Reshaping a nanobody against a DUF4286 family protein

The starting design is a 117-residue nanobody (VHH) that sits with its three CDR loops against a DUF4286 family protein from an Actinomycetes bacterium. Residues are numbered sequentially along each chain, not by an antibody scheme. All structures and binding outcomes here are computed estimates, and none has been measured.

Target: MAATAMLIVQVDIDPEREDEFNRWYDDEHVPEKQATKGFYSARRFKHFTVPHRYLAIYEVENGDLVTNPEYMTQAQSEWSTSIMQAWRDWDRNVWVELSAS

Starting design: QVQLQESGGGLVQAGGSLRLSCAASGSLLVIMEGGWYRQAPGKQRELVAVIKGRRIKYADSVKGRFTISRDNAKNTVYLQMDSLRPEDTAVYYCNALIWGGGLVTYWGQGTQVTVSS

In CDR1, the binder's Leu28 lies along target residues Gln76 to Glu78, Val30 rests on a helix at Thr81, Met84 and Gln85, and Met32 touches Met84, Trp87 and Trp90. CDR2 meets a target strand: Lys52 hydrogen-bonds to the backbone of Trp90, Arg54 lies against Arg88, and Arg55 forms a salt bridge with Asp89. From CDR3, Trp99 reaches the target's His29 and Met84, Gly101 its Lys33, Leu103 its Arg92 and Val104 its Met72. This is the first working design, and each mutant is built from and compared with the working design of the moment.

1. Which is predicted to bind more strongly, the R54V, L103M mutant or the working design? Result: the mutant, which becomes the working design. The binder's Arg54 holds a positive charge beside the target's Arg88. Valine keeps the packing without the repulsion, and a backbone hydrogen bond to Arg88 appears. Met103 still touches the target's Arg92 and also reaches Trp87. Either swap could account for the gain.

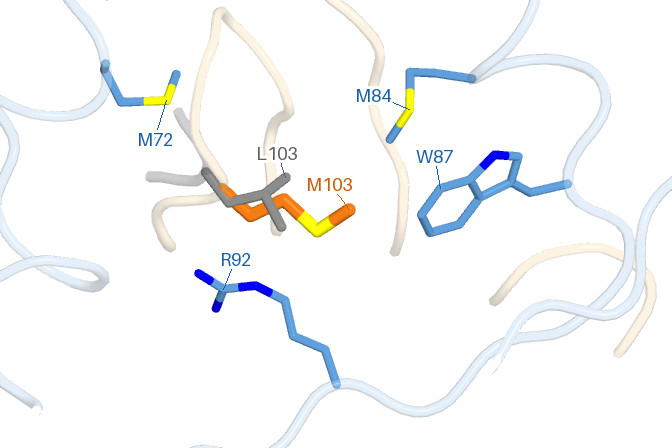
L103M near the target's Met84, Trp87 and Arg92, with the old side chain gray, the new one orange and target residues blue. Dashes in these pictures mark polar contacts in a single prediction; the text goes by what most predictions agree on, which may be fewer bonds.

2. Is the pair G102P, Y106D beneficial, detrimental or neutral? Result: detrimental to predicted binding. Gly102 in CDR3 grazes the target's Tyr71 and Met72, whereas proline makes no lasting contact, and neither residue at 106 does. The binder's Met32 also loses Met84, and Met103 loses Arg92. Proline may restrict the loop's shape, though the new charge at 106 could contribute.

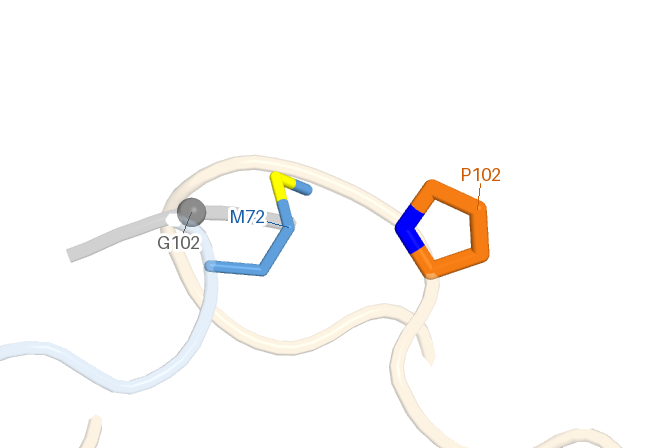
G102P near the target's Met72, with the old binder laid onto the new pose.

3. Is binding preserved with L97F and Y106F? Result: yes, essentially, in the prediction, and the working design stays. At the base of CDR3, Phe97 keeps leucine's contact with the target's Trp90 and adds Arg92, while Phe106 newly touches Met72. The extra contacts bring no evident benefit.

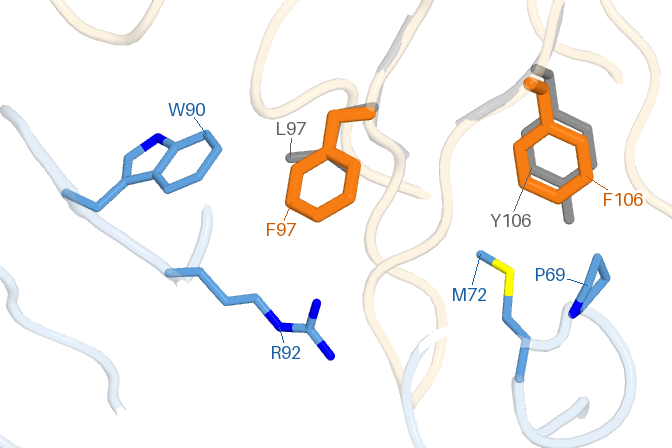
L97F and Y106F with the target's Pro69, Met72, Trp90 and Arg92.

4. After V30I and R55N, how does the mutant compare? Result: it is expected to bind comparably and is not carried forward. Ile30 stays on the target's Thr81 and Gln85 but no longer touches Met84. Asn55 replaces the salt bridge to Asp89 with a hydrogen bond, and the binder's Val104 picks up Pro69. A neutral polar partner for Asp89 seems sufficient in this combination.

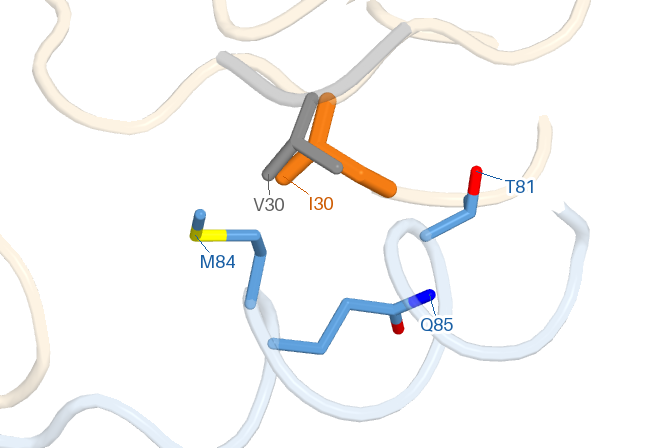
V30I beside the target's Thr81, Met84 and Gln85.

5. Rank V30N, I98F against the working design. Result: the working design is predicted to bind more strongly. Asn30 hydrogen-bonds to the target's Gln85 and the backbone of Thr81 but gives up Met84, and CDR3 position 98 stays clear of the target. The binder's Leu28 slips off Gln76 and Glu78, although Lys52 and Trp99 gain contacts. The new polar bonds may not repay the lost CDR1 packing.

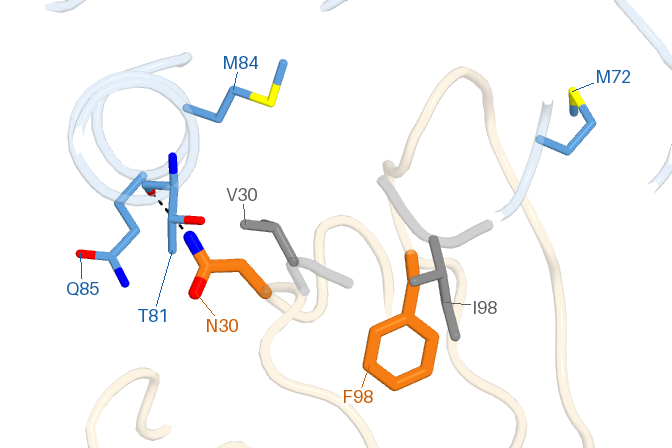
V30N and I98F with the target's Met72, Thr81, Met84 and Gln85.

6. Which label fits V30E with G102F: beneficial, detrimental or neutral? Result: detrimental, as modelled. Glu30 keeps the target's Met84 and Gln85, hydrogen-bonding to the latter, but loses Thr81. Phe102 presses on Lys33, Val66 and Met72, where glycine hardly touches the target. Placing a charge on the partly nonpolar helix face is a plausible cost, but the bulky ring could also be responsible.

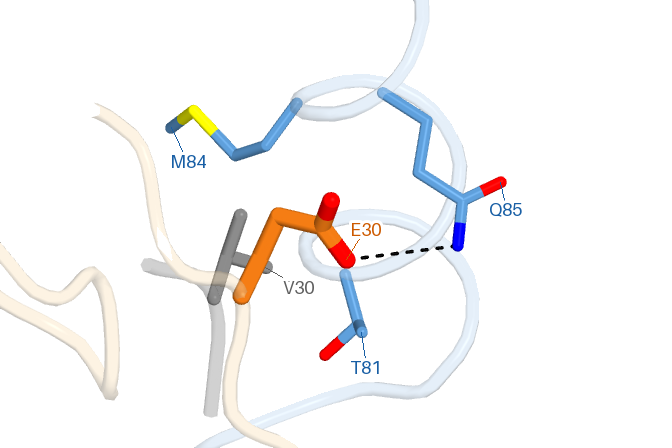
V30E against the target's Thr81, Met84 and Gln85.

7. Does binding hold up with V54L and R55Y? Result: no, predicted binding is reduced. Leu54 keeps valine's packing and backbone bond with the target's Arg88. Tyr55 loses the salt bridge to Asp89 and finds nothing in its place, which makes it the likelier cause.

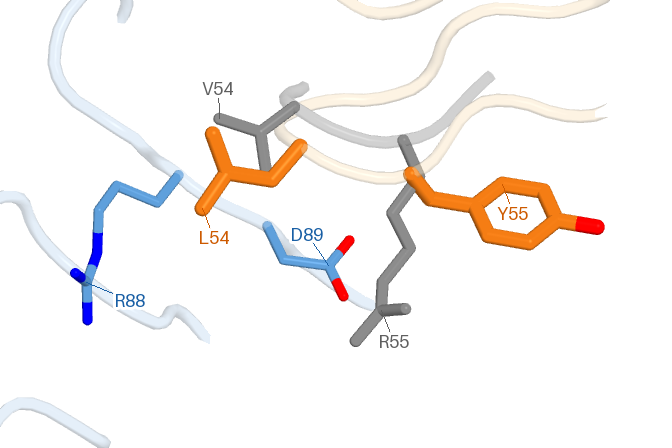
V54L and R55Y by the target's Arg88 and Asp89.

8. How does the binder fare after W99F and G102Y? Result: its computed binding is comparable, so the working design is unchanged. Phe99 covers the target's His29, Gln76 and Met84 as tryptophan does, adding Ser80 but dropping a hydrogen bond to Gln76. Tyr102 settles on Tyr71 and Met72. Both rings appear to be tolerated, unless their effects cancel.

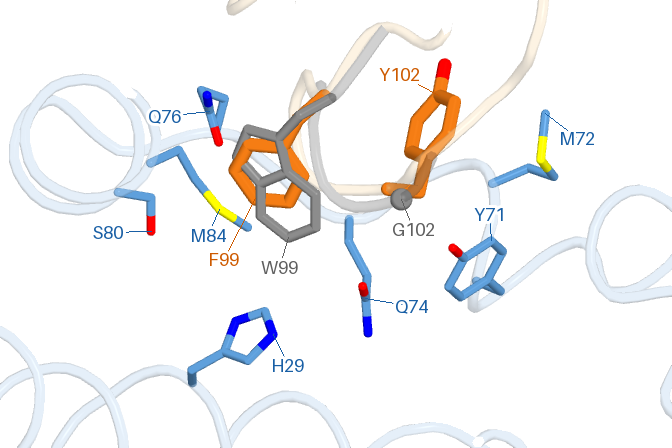
W99F and G102Y among the target's His29, Tyr71, Met72, Gln76 and Met84.

9. Which looks stronger, the E33R, G100D mutant or the working design? Result: the mutant is predicted to be stronger and becomes the working design. The binder's residue 33, in CDR1, only brushes the target's Trp90 before and after, and Asp100 in CDR3 only brushes Gln76. The neighbouring Met32 gains a backbone hydrogen bond to Trp90. The direct contacts do not explain the gain, and an effect on loop shape is only a possibility.

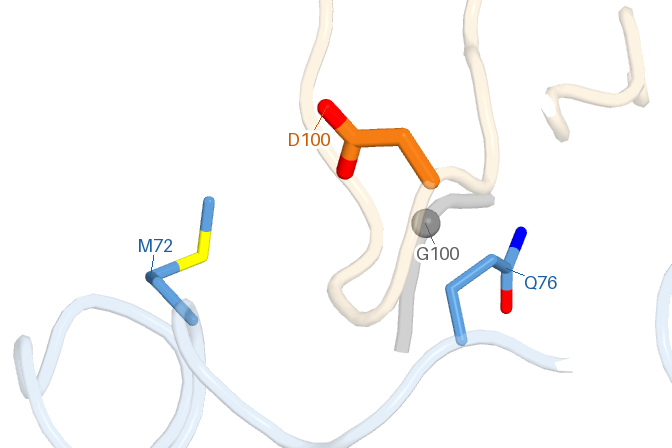
G100D near the target's Met72 and Gln76.

10. Are L29T and G102T together beneficial, detrimental or neutral? Result: neutral in the prediction, and neither is kept. The binder's residue 29 is marginal either way, with threonine just skimming the target's Thr81. Thr102 adds contact with Tyr71 and Met72, and Met103 touches Trp87. As with tyrosine at 102, covering this patch brings no clear reward.

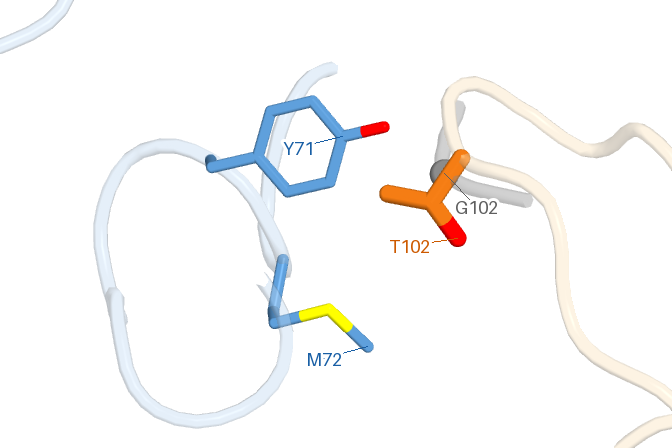
G102T beside the target's Tyr71 and Met72.

11. Is binding maintained with L28A and G101R? Result: no, it is predicted to weaken. Shortening the binder's Leu28 removes its packing on the target's Gln76 and Glu78 and its backbone bond to Gln76. Arg101, replacing a lightly touching glycine, lies across Met72, Thr73 and Ala75 and bonds to the Thr73 backbone. Losing the leucine may outweigh these additions, or arginine may itself suit the loop poorly.

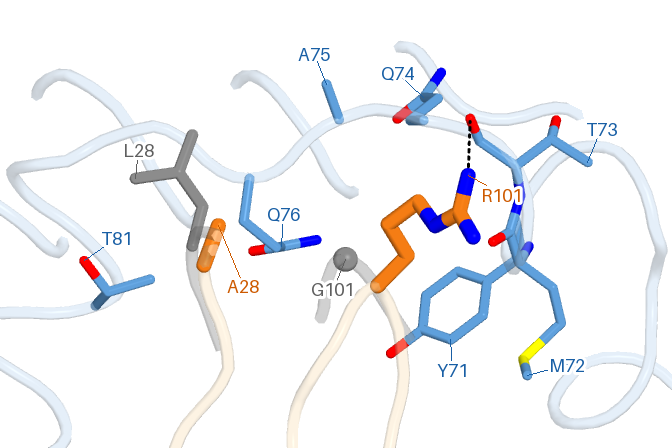
G101R and L28A with the target's Tyr71 to Gln76 and Thr81.

12. Following V54G and M103L, how does binding compare? Result: it is modelled as worse. Gly54 retains the backbone bond to the target's Arg88 but has no side chain to pack against it, and it may loosen CDR2. Leu103 touches Arg92 as methionine does. The visible loss is at 54, though the swaps cannot be separated.

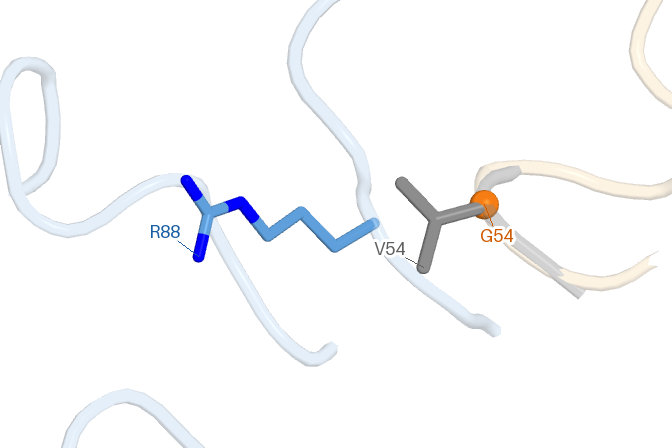
V54G next to the target's Arg88.

13. Rank V54R, M103L against the working design. Result: the working design appears stronger in the model. These swaps restore the starting residues. Arg54 keeps both the backbone bond and the packing with the target's Arg88, yet brings like charges together again, which suggests a repulsive cost. Leu103 still touches Arg92, but since it also appears in the previous mutant, it could underlie both declines.

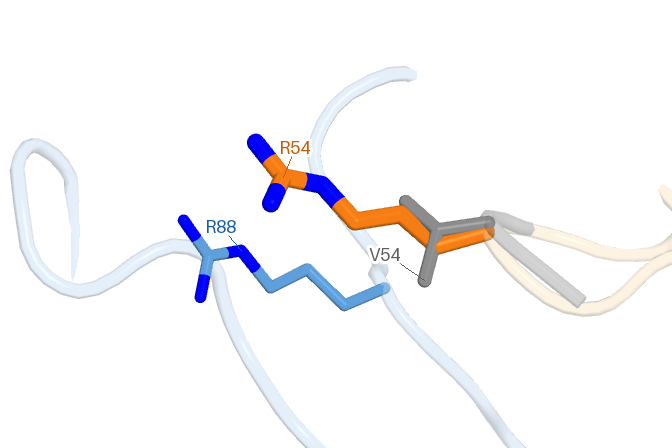
V54R next to the target's Arg88.

14. Would you label L97A with W99Y beneficial, detrimental or neutral? Result: beneficial by prediction, and this mutant becomes the working design. Tyr99 keeps the ring contacts with the target's His29 and Met84, packs on Gln76 and bonds to it through the backbone, and adds a hydrogen bond to Lys33. Ala97 withdraws from Trp90, which the binder's Met103 now reaches. Tyrosine's hydroxyl and the room freed for methionine may each help.

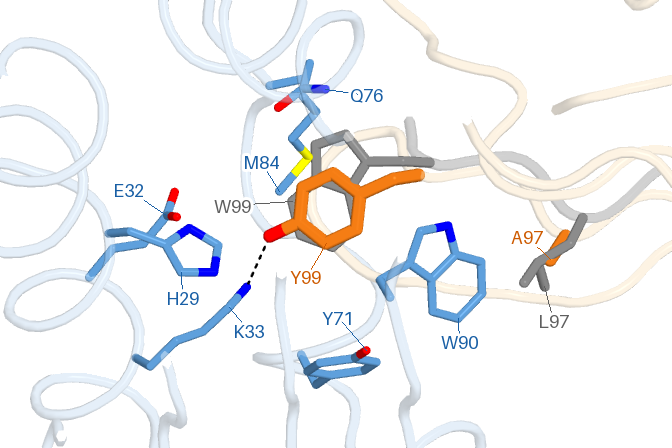
W99Y and L97A with the target's His29, Lys33, Gln76, Met84 and Trp90.

15. Is binding preserved with L28F and R55S? Result: no, predicted binding falls sharply. Phe28 makes a backbone bond to the target's Gln76 but loses leucine's packing on Gln76 and Glu78. Ser55 abandons Asp89 and merely grazes Arg88. Weakening the hold of CDR1 and CDR2 at once may explain the size of the drop.

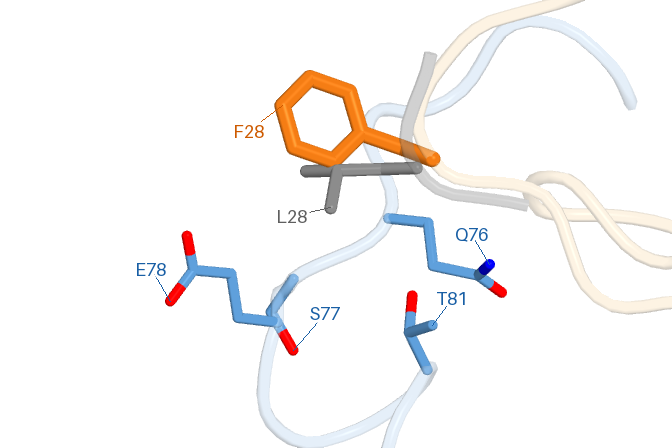
L28F near the target's Gln76, Ser77, Glu78 and Thr81.

16. How does the mutant compare after Y99R and D100T? Result: it is expected to bind worse. Arg99 keeps the target's Met84 but loses His29 and the bond to Lys33, and its charge sits near both Lys33 and Arg92. Thr100 gains a backbone bond to Gln76, while the binder's Leu28 and Met32 lose some packing. A cation probably suits this positive neighbourhood poorly.

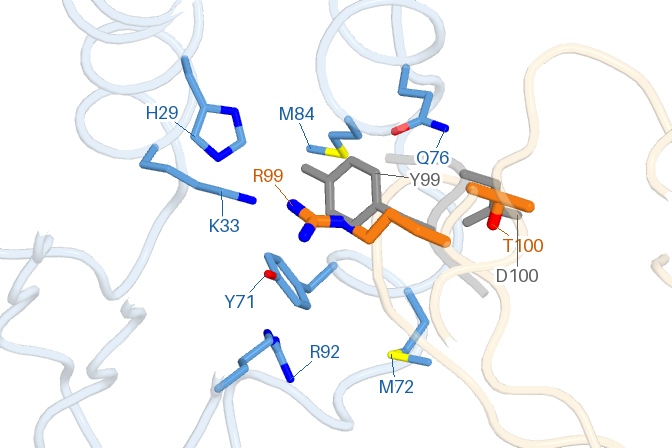
Y99R and D100T with the target's His29, Lys33, Gln76, Met84 and Arg92.

17. Which binds more strongly, the G53S, Y99H mutant or the working design? Result: the prediction favors the working design. Ser53 in CDR2 adds packing on the target's Arg88 and a bond to the Trp87 backbone. His99 keeps Met84 and hydrogen-bonds to Gln76, but loses His29 and Lys33. The smaller, more polar ring may fill the site less well, although losing glycine's flexibility at 53 could also matter.

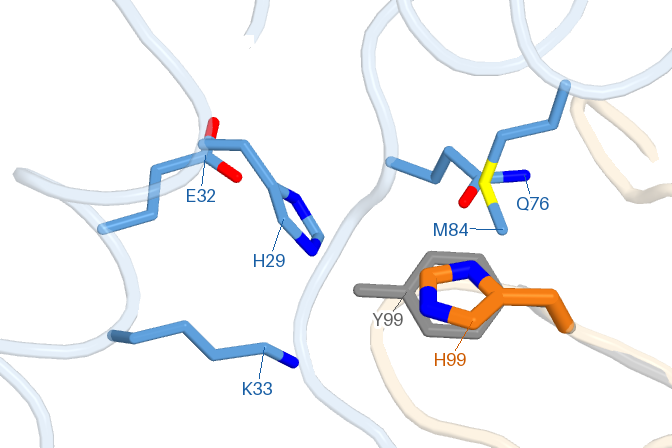
Y99H among the target's His29, Glu32, Lys33, Gln76 and Met84.

The best design overall is mutant 14, which carries E33R, R54V, L97A, W99Y, G100D and L103M. It is predicted to bind far better than the start, and its interface is modelled with confidence.

Final design: QVQLQESGGGLVQAGGSLRLSCAASGSLLVIMRGGWYRQAPGKQRELVAVIKGVRIKYADSVKGRFTISRDNAKNTVYLQMDSLRPEDTAVYYCNAAIYDGGMVTYWGQGTQVTVSS

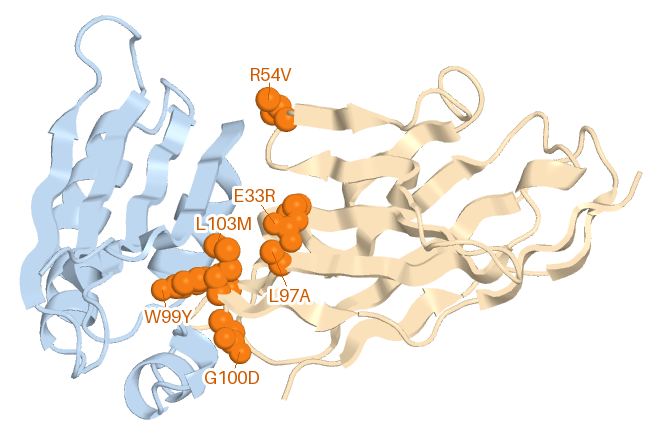
The whole final complex, with the target pale blue, the binder pale orange and side chains that differ from the start as orange spheres.

Because the swaps come in pairs, any preference at a single position is an inference. The predictions favor nonpolar CDR1 side chains along the target's loop and helix: leucine at 28 on Gln76 and Glu78, valine or isoleucine at 30 by Gln85, and the unvaried Met32 against Met84, Trp87 and Trp90. On the target's strand, they favor a compact, uncharged side chain such as valine at 54 against Arg88, and arginine or asparagine at 55 to engage Asp89, with the unvaried Lys52 holding Asp89 and Trp90.

In CDR3, the predictions favor an aromatic ring at 99 that spans the target's His29 and Met84, preferably tyrosine, which also bonds to Lys33. Methionine at 103 with alanine at 97 suits Trp90 and Arg92. Binder residues Arg33 and Asp100 are favored as a pair, for reasons the contacts leave unclear. The things to avoid are positive charge at 54 or 99, asparagine or glutamate at 30, proline at 102, and swaps that release Leu28's packing or leave the target's Asp89 without a partner at 55. Extra contact with the target's Tyr71 and Met72 shows no predicted benefit.